Designing a minibinder against a TerB family protein

This site asks a binder to cover greasy side chains while satisfying the charged groups and exposed backbone that lie among them. It spans helices and loops of a TerB family tellurite resistance protein from a Cyclobacteriaceae bacterium.

The target sequence, possibly one domain of the protein: MDIVSRQRINLLIQLAEIKTVKSESPAARIVKRVAKECDFPDKDLNQLLKSPEPIGTFGALSPNQKAKYIYNLGELMASIKFSNHKTLLCQKFAYDLGYSKGEFSSIVNKVQQLKEQSTSDSSQEEAYLRITA

The starting 75-residue minibinder: SRRDERLRSLAERAVRRFPDDPEARRALGAARRGDPSAAADLEEFLSRALLEVPLGRPEQFQFLIRAYAEFERIL

In silico complex, binder last:
Amino acid sequence: MDIVSRQRINLLIQLAEIKTVKSESPAARIVKRVAKECDFPDKDLNQLLKSPEPIGTFGALSPNQKAKYIYNLGELMASIKFSNHKTLLCQKFAYDLGYSKGEFSSIVNKVQQLKEQSTSDSSQEEAYLRITA
Amino acid sequence: SRRDERLRSLAERAVRRFPDDPEARRALGAARRGDPSAAADLEEFLSRALLEVPLGRPEQFQFLIRAYAEFERIL
């Protein structure tokens, strides 16, 4: 487990405002899926859910890591209602990943389309990554 | 009022962290005078600053996250 994965999961937990991944909510499913994809230990995940860490910077990211990161942000924004500051925070990270406001809006719309076409979160992510690769 | 006191306190902390920011100073002035624009001026500063602050400035970045969340709870 690396620091980039921890920072991403920490950000998603705080944007989602969840305290557990045992619920059936869209936010909990997203966080659980990302943690599993990163081989993030259950102990560390429970620690972050109980005591979220300060939102930190991300290090140098590969294009694939950036694509996954932006997809996760879009996925949350498409699935739950954000307060104003969380919406701005999400836009801030998209900007720092190299995506304009318009590009990020298009990503959110694309994610919504993929959710309507598919029943599996993993299928949706794979389809998105194929299109943006 | 308690709401006005909380807005002023938040604006004071904003100016401490961003002493040269004219929007932070404007929000503090409005909050000290009790102007009806105080909440709007403070929100304008918070939203712009959050989008503009470099991620490499962690103290300012963390302040802005917490400050905007606090601002929303005041309202």

Every structure and outcome here reflects a computed picture of the interface rather than an experiment. Each candidate makes swaps in the incumbent, the best binder so far, and is ranked against it.

The first candidate, Leu51Val + Tyr68His, ranks far worse. Binder Leu51, in helix 3, rests against target Leu88, Gln91 and Lys92, while binder Tyr68, in helix 4, covers target His85 and Leu88. Shrinking both may uncover that shared leucine, but no reliable complex emerges to confirm it.

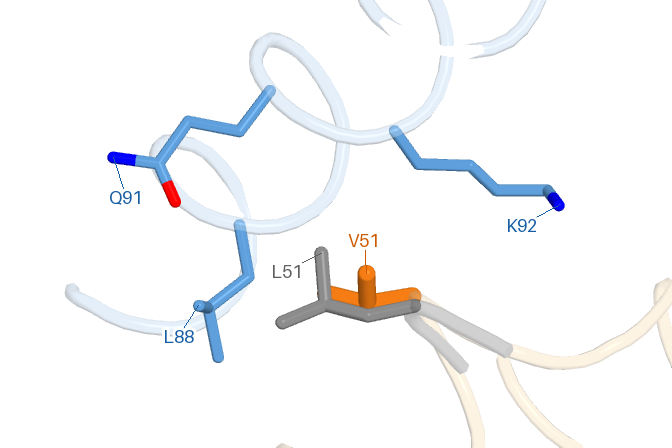
Leu51Val beside target Leu88, Gln91 and Lys92, with the old side chain gray, the new one orange and target residues blue. The close-ups each come from a single predicted structure, whose polar contacts are dashed; some don't hold up in repeat predictions, and the text doesn't count them.

Leu51Ser alone ranks worse. Serine keeps the backbone hydrogen bond to target Lys92 but loses all of leucine's packing, which suggests that nonpolar bulk matters here.

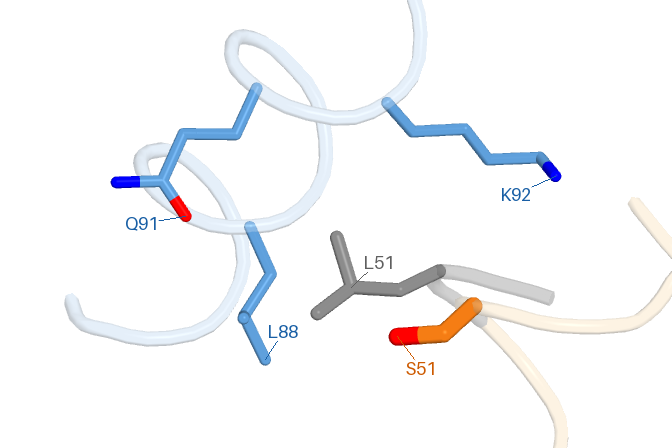
Leu51Ser with target Leu88, Gln91 and Lys92.

Pro58His, at the start of helix 4, ranks about the same and is not kept. Proline has no stable contact, and histidine only grazes target Gly56 and Thr57. Meanwhile, binder Leu51 loses its bond to target Lys92, and binder Gln62 stops packing against target Pro54.

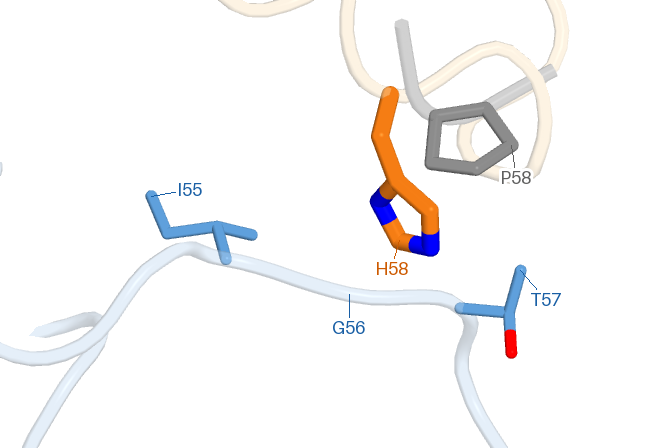
Pro58His near target Ile55, Gly56 and Thr57.

With Ile65Tyr, the design ranks better and becomes the incumbent. From the middle of helix 4, isoleucine touches target Ile55 and Leu89. Tyrosine lies against target His85 and Leu89 and hydrogen-bonds to Lys86 and the Gln14 backbone, while its own backbone bonds to His85. A ring with a polar tip plausibly suits this mixed patch.

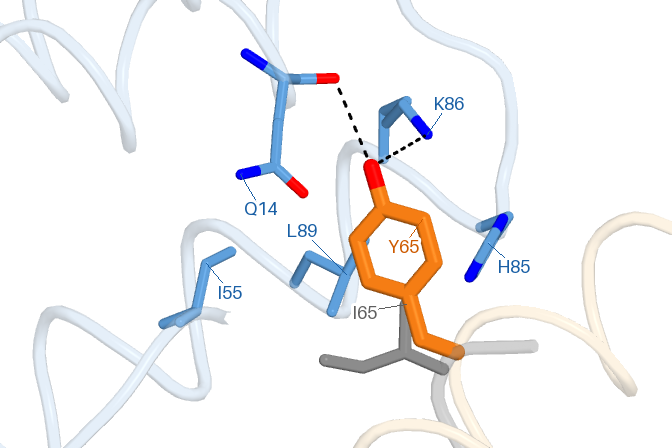
Ile65Tyr among target Gln14, Ile55, His85, Lys86 and Leu89.

Phe61Trp + Gln62Arg + Tyr68Phe + Ala69Asp ranks far worse, with no dependable placement. Binder Phe61 sits among target Ile55, Leu89, Lys92 and Phe93, where tryptophan may be too large. The new charges on helix 4 or the missing tyrosine hydroxyl could equally be responsible.

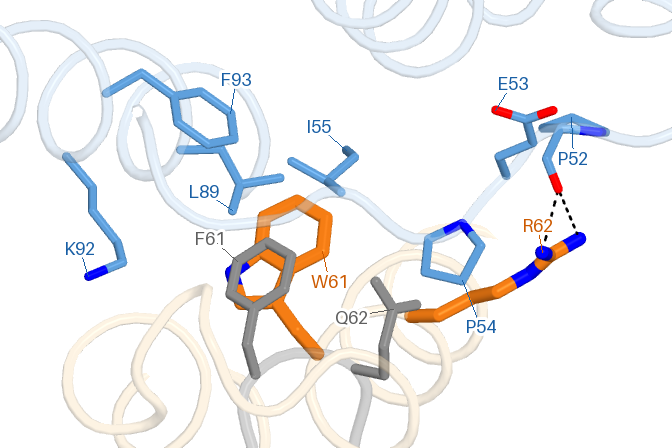
Phe61Trp and Gln62Arg near target Pro54, Ile55, Leu89, Lys92 and Phe93.

Tyr65Thr ranks about level, so tyrosine stays. Threonine gives up the hydrogen bonds and merely brushes target His85 and Leu89, so those bonds cannot be the whole explanation for tyrosine's gain. Binder Ala69 and Glu72 regain contacts with target His85, which may compensate.

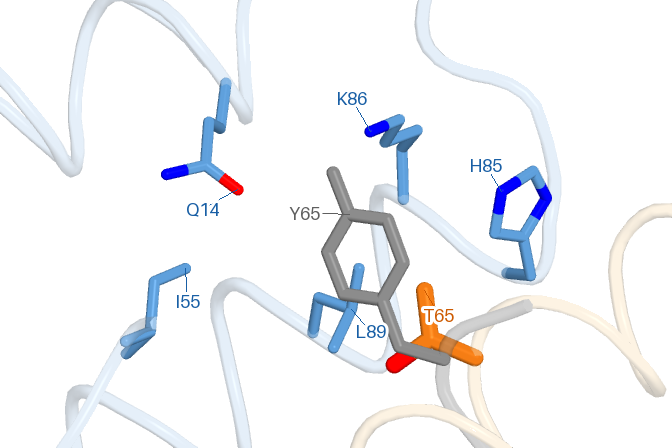
Tyr65Thr with target Gln14, His85, Lys86 and Leu89.

The pair Leu55Phe + Tyr65Trp ranks worse. In the binder loop before helix 4, phenylalanine keeps most of leucine's contacts but loses target Phe58. Tryptophan meets target Ile55 and Leu89 without tyrosine's hydrogen bonds. Either larger side chain could be the poorer fit.

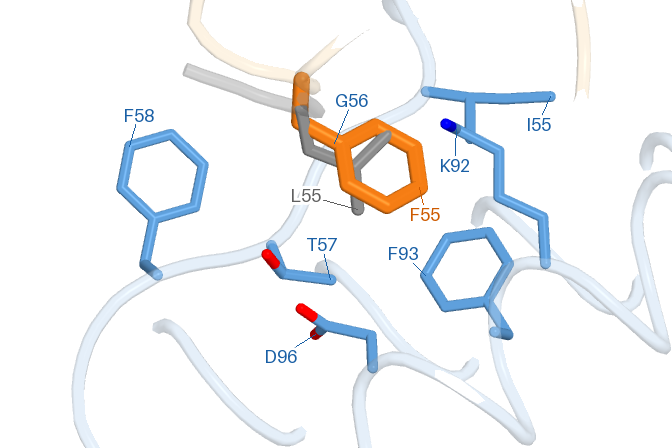
Leu55Phe against target Thr57, Phe58, Lys92, Phe93 and Asp96.

Glu72Arg by itself ranks far worse. The glutamate, late in helix 4, hydrogen-bonds to target Ser83 and the His85 backbone, near the start of a target helix, where negative charge is generally welcome. Arginine reverses the charge and offers donors in place of acceptors, which may be why no convincing complex is predicted.

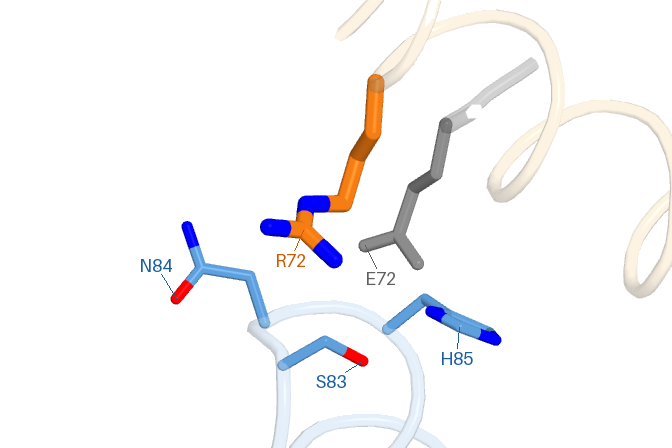
Glu72Arg beside target Ser83, Asn84 and His85.

Glu43Asp, in helix 3, ranks worse. The shorter acid loses a faint touch on target Asn84, too little to explain the result clearly.

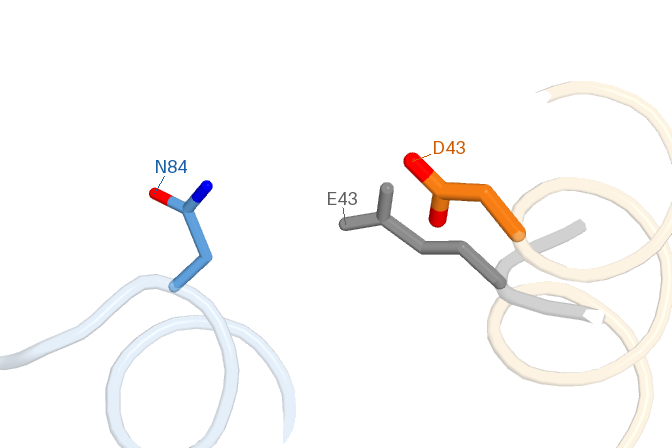
Glu43Asp near target Asn84.

Ala11Val + Ala24Leu + Ser47Thr + Tyr68Phe ranks far worse and leaves the docking uncertain. The alanines, in helices 1 and 2, have no lasting target contact, so enlarging them might disturb the binder's own fold. Binder Ser47 skims target Leu88, which Tyr68 also covers. No single swap can be blamed.

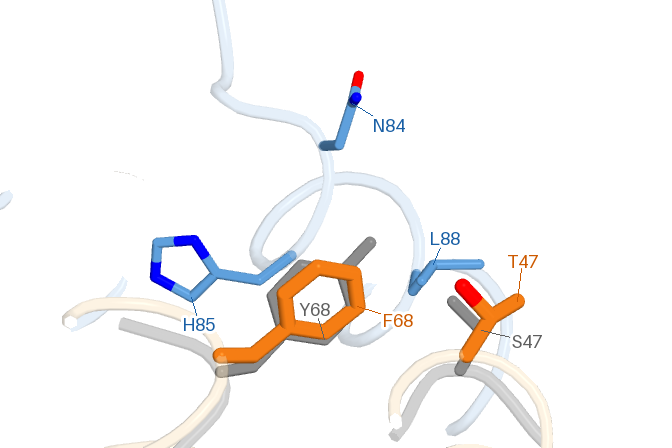
Tyr68Phe and Ser47Thr with target Asn84, His85 and Leu88.

Pro58His returns, now alongside binder Tyr65, and ranks better, making a new incumbent. Histidine adds only a glancing contact with target Thr57, which hardly accounts for the gain. The same swap can evidently fare differently in another background.

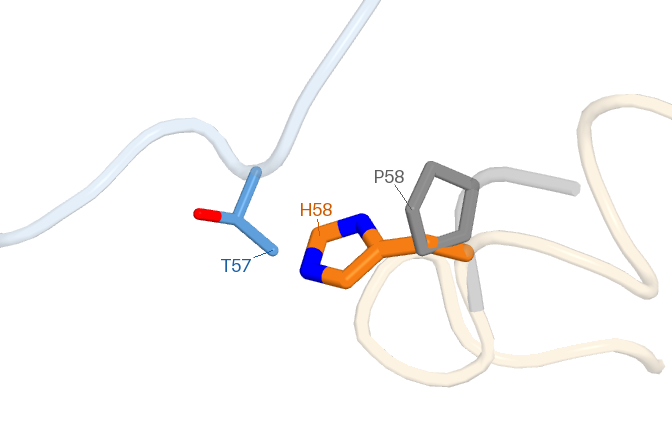
Pro58His beside target Thr57.

Val53Ile + Gly56Ser + Phe61Tyr + Glu72Met ranks far worse, without a trustworthy structure. Methionine removes the acid that bonds to the backbone of target His85, and tyrosine brings a hydroxyl into the largely nonpolar patch around target Leu89 and Phe93. The two loop swaps may also contribute.

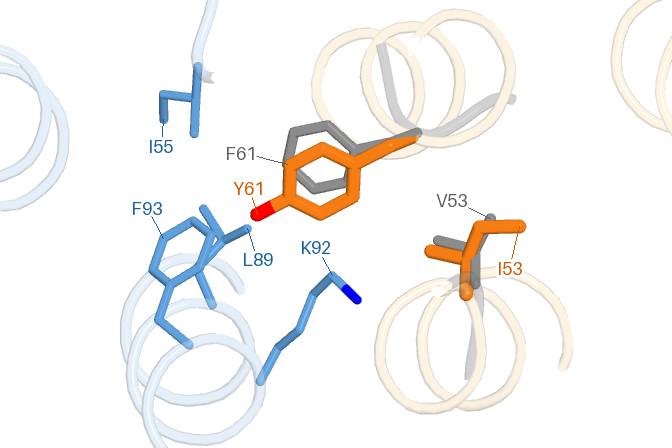
Phe61Tyr and Val53Ile laid onto the earlier design's pose, with target Ile55, Leu89, Lys92 and Phe93.

Val53Asp + Leu55Asn + Tyr68Glu + Ala69Met also ranks far worse and finds no settled position. Binder Leu55 covers target Phe58 and Phe93, and binder Tyr68 covers target His85 and Leu88. Polar replacements probably match these surfaces poorly, though the swaps are not separated.

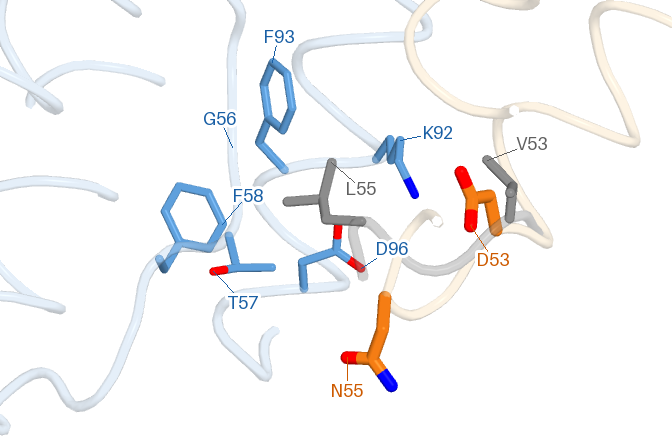
Leu55Asn and Val53Asp laid onto the earlier design's pose, near target Phe58, Lys92, Phe93 and Asp96.

Glu52Asp + Phe61Leu ranks better, and both swaps carry forward. Aspartate just reaches target Lys92, where glutamate has no steady contact. Leucine keeps target Ile55 and Lys92 but gives up Leu89 and Phe93. Nearby, binder Leu55 trades some packing for a backbone-to-backbone hydrogen bond with target Thr57, binder Leu51 recovers its bond to target Lys92, and binder His58 settles against target Gly56. The smaller side chain may let the loops seat differently, but the credit belongs to the pair.

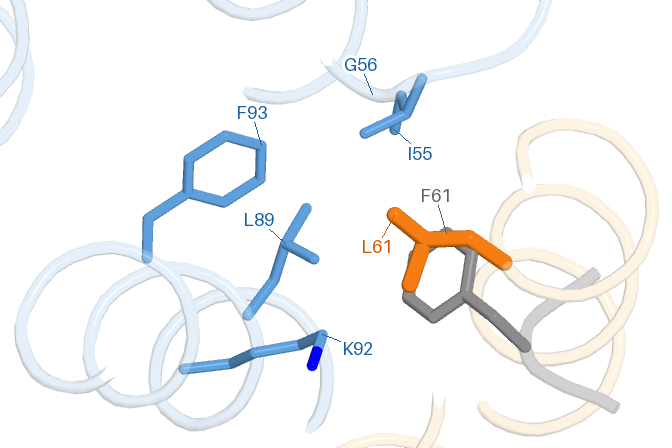
Phe61Leu among target Ile55, Gly56, Leu89, Lys92 and Phe93.

Arg57Asn leaves the ranking essentially unchanged and is not adopted. Neither side chain at this binder loop position engages the target consistently.

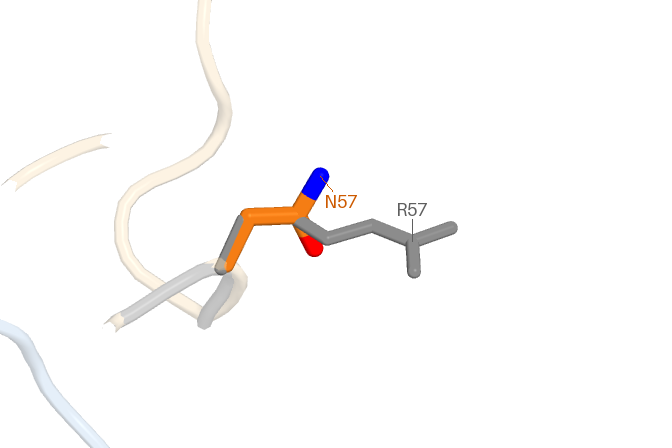
Arg57Asn, with no target residue close enough to draw.

Asp52Ser + Arg57Asn + Gln60Glu + Leu75Gln ranks better and takes over as incumbent. Serine grazes target Lys92 as aspartate does, and the other positions stay off the interface. Binder Leu55 regains packing against target Thr57, but the contacts otherwise leave the gain unexplained.

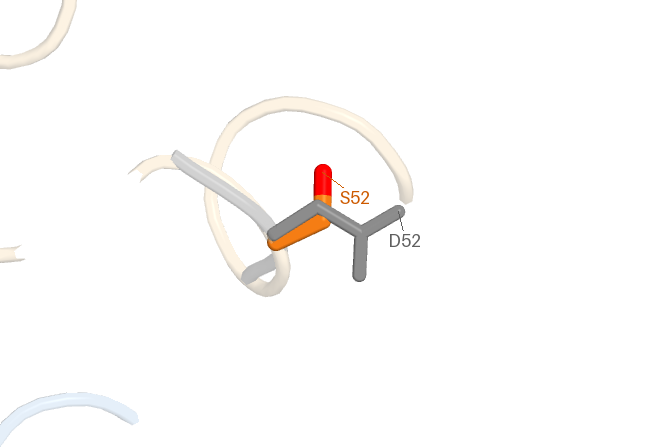
Asp52Ser, with no target residue close enough to draw.

Asp4Arg + Ala40Glu + Tyr65Gln + Tyr68Phe ranks far worse. The first two swaps make no stable target contact, and phenylalanine still covers target His85 and Leu88. Glutamine keeps only target Leu89, losing tyrosine's bond to the Gln14 backbone and its packing against Leu15, Ile55, His85 and Lys86. The backbone bond between binder Leu55 and target Thr57 also goes. These losses may add up, though the earlier tolerance of threonine cautions against blaming binder position 65 alone.

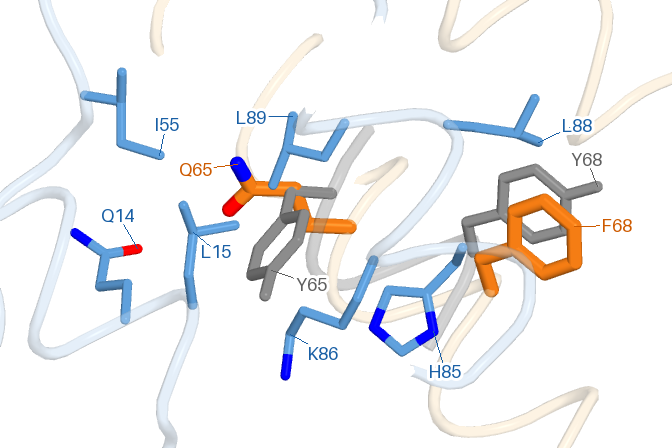
Tyr65Gln and Tyr68Phe with target Gln14, Leu15, His85, Lys86, Leu88 and Leu89.

Val53Phe on its own ranks far worse. Both residues make the same backbone hydrogen bond to target Lys92, so the contacts offer no explanation. Perhaps the ring strains the binder's loop.

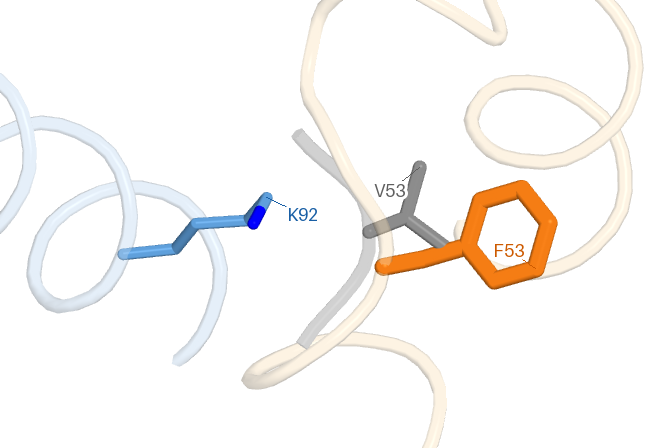
Val53Phe beside target Lys92.

The best design overall is the incumbent left by Asp52Ser + Arg57Asn + Gln60Glu + Leu75Gln. Relative to the start, it carries Glu52Ser + Arg57Asn + Pro58His + Gln60Glu + Phe61Leu + Ile65Tyr + Leu75Gln and ranks far better, with a confidently predicted interface.

Its sequence: SRRDERLRSLAERAVRRFPDDPEARRALGAARRGDPSAAADLEEFLSRALLSVPLGNHEELQFLYRAYAEFERIQ

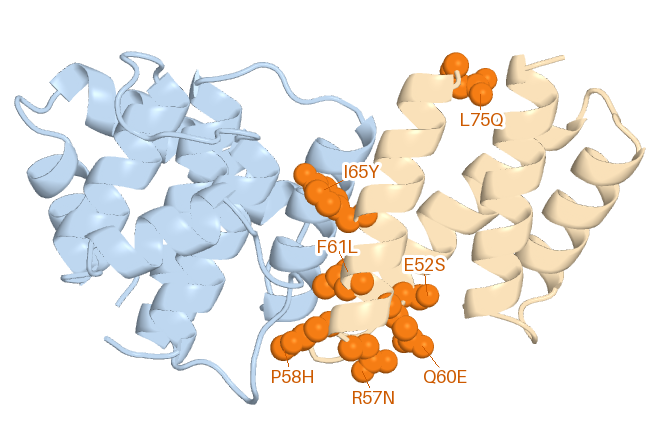
The final complex, with the target pale blue, the binder pale orange and side chains that differ from the start as orange spheres.

The predictions favor a binder that covers the target's Ile55, Leu88, Lys92 and Phe93 with medium-sized nonpolar side chains, here leucines at binder positions 50, 51, 55 and 61. The binder backbone at 50, 51 and 53 holds target Lys92, while binder Leu55, His58 and Gln62 hydrogen-bond to the backbone of the target loop.

Farther along helix 4, they favor tyrosine at 65, reaching target Gln14, although threonine ranks similarly where tried. Binder Tyr68 lies over target His85 and Leu88, and binder Glu72 supplies an acid for the backbone of target Asn84 and His85. Every candidate that replaces Tyr68 ranks far worse, but always with other swaps, so keeping it is a precaution. The clearest things to avoid in the binder, each tested alone, are arginine at 72 and phenylalanine at 53, followed by serine at 51 and aspartate at 43.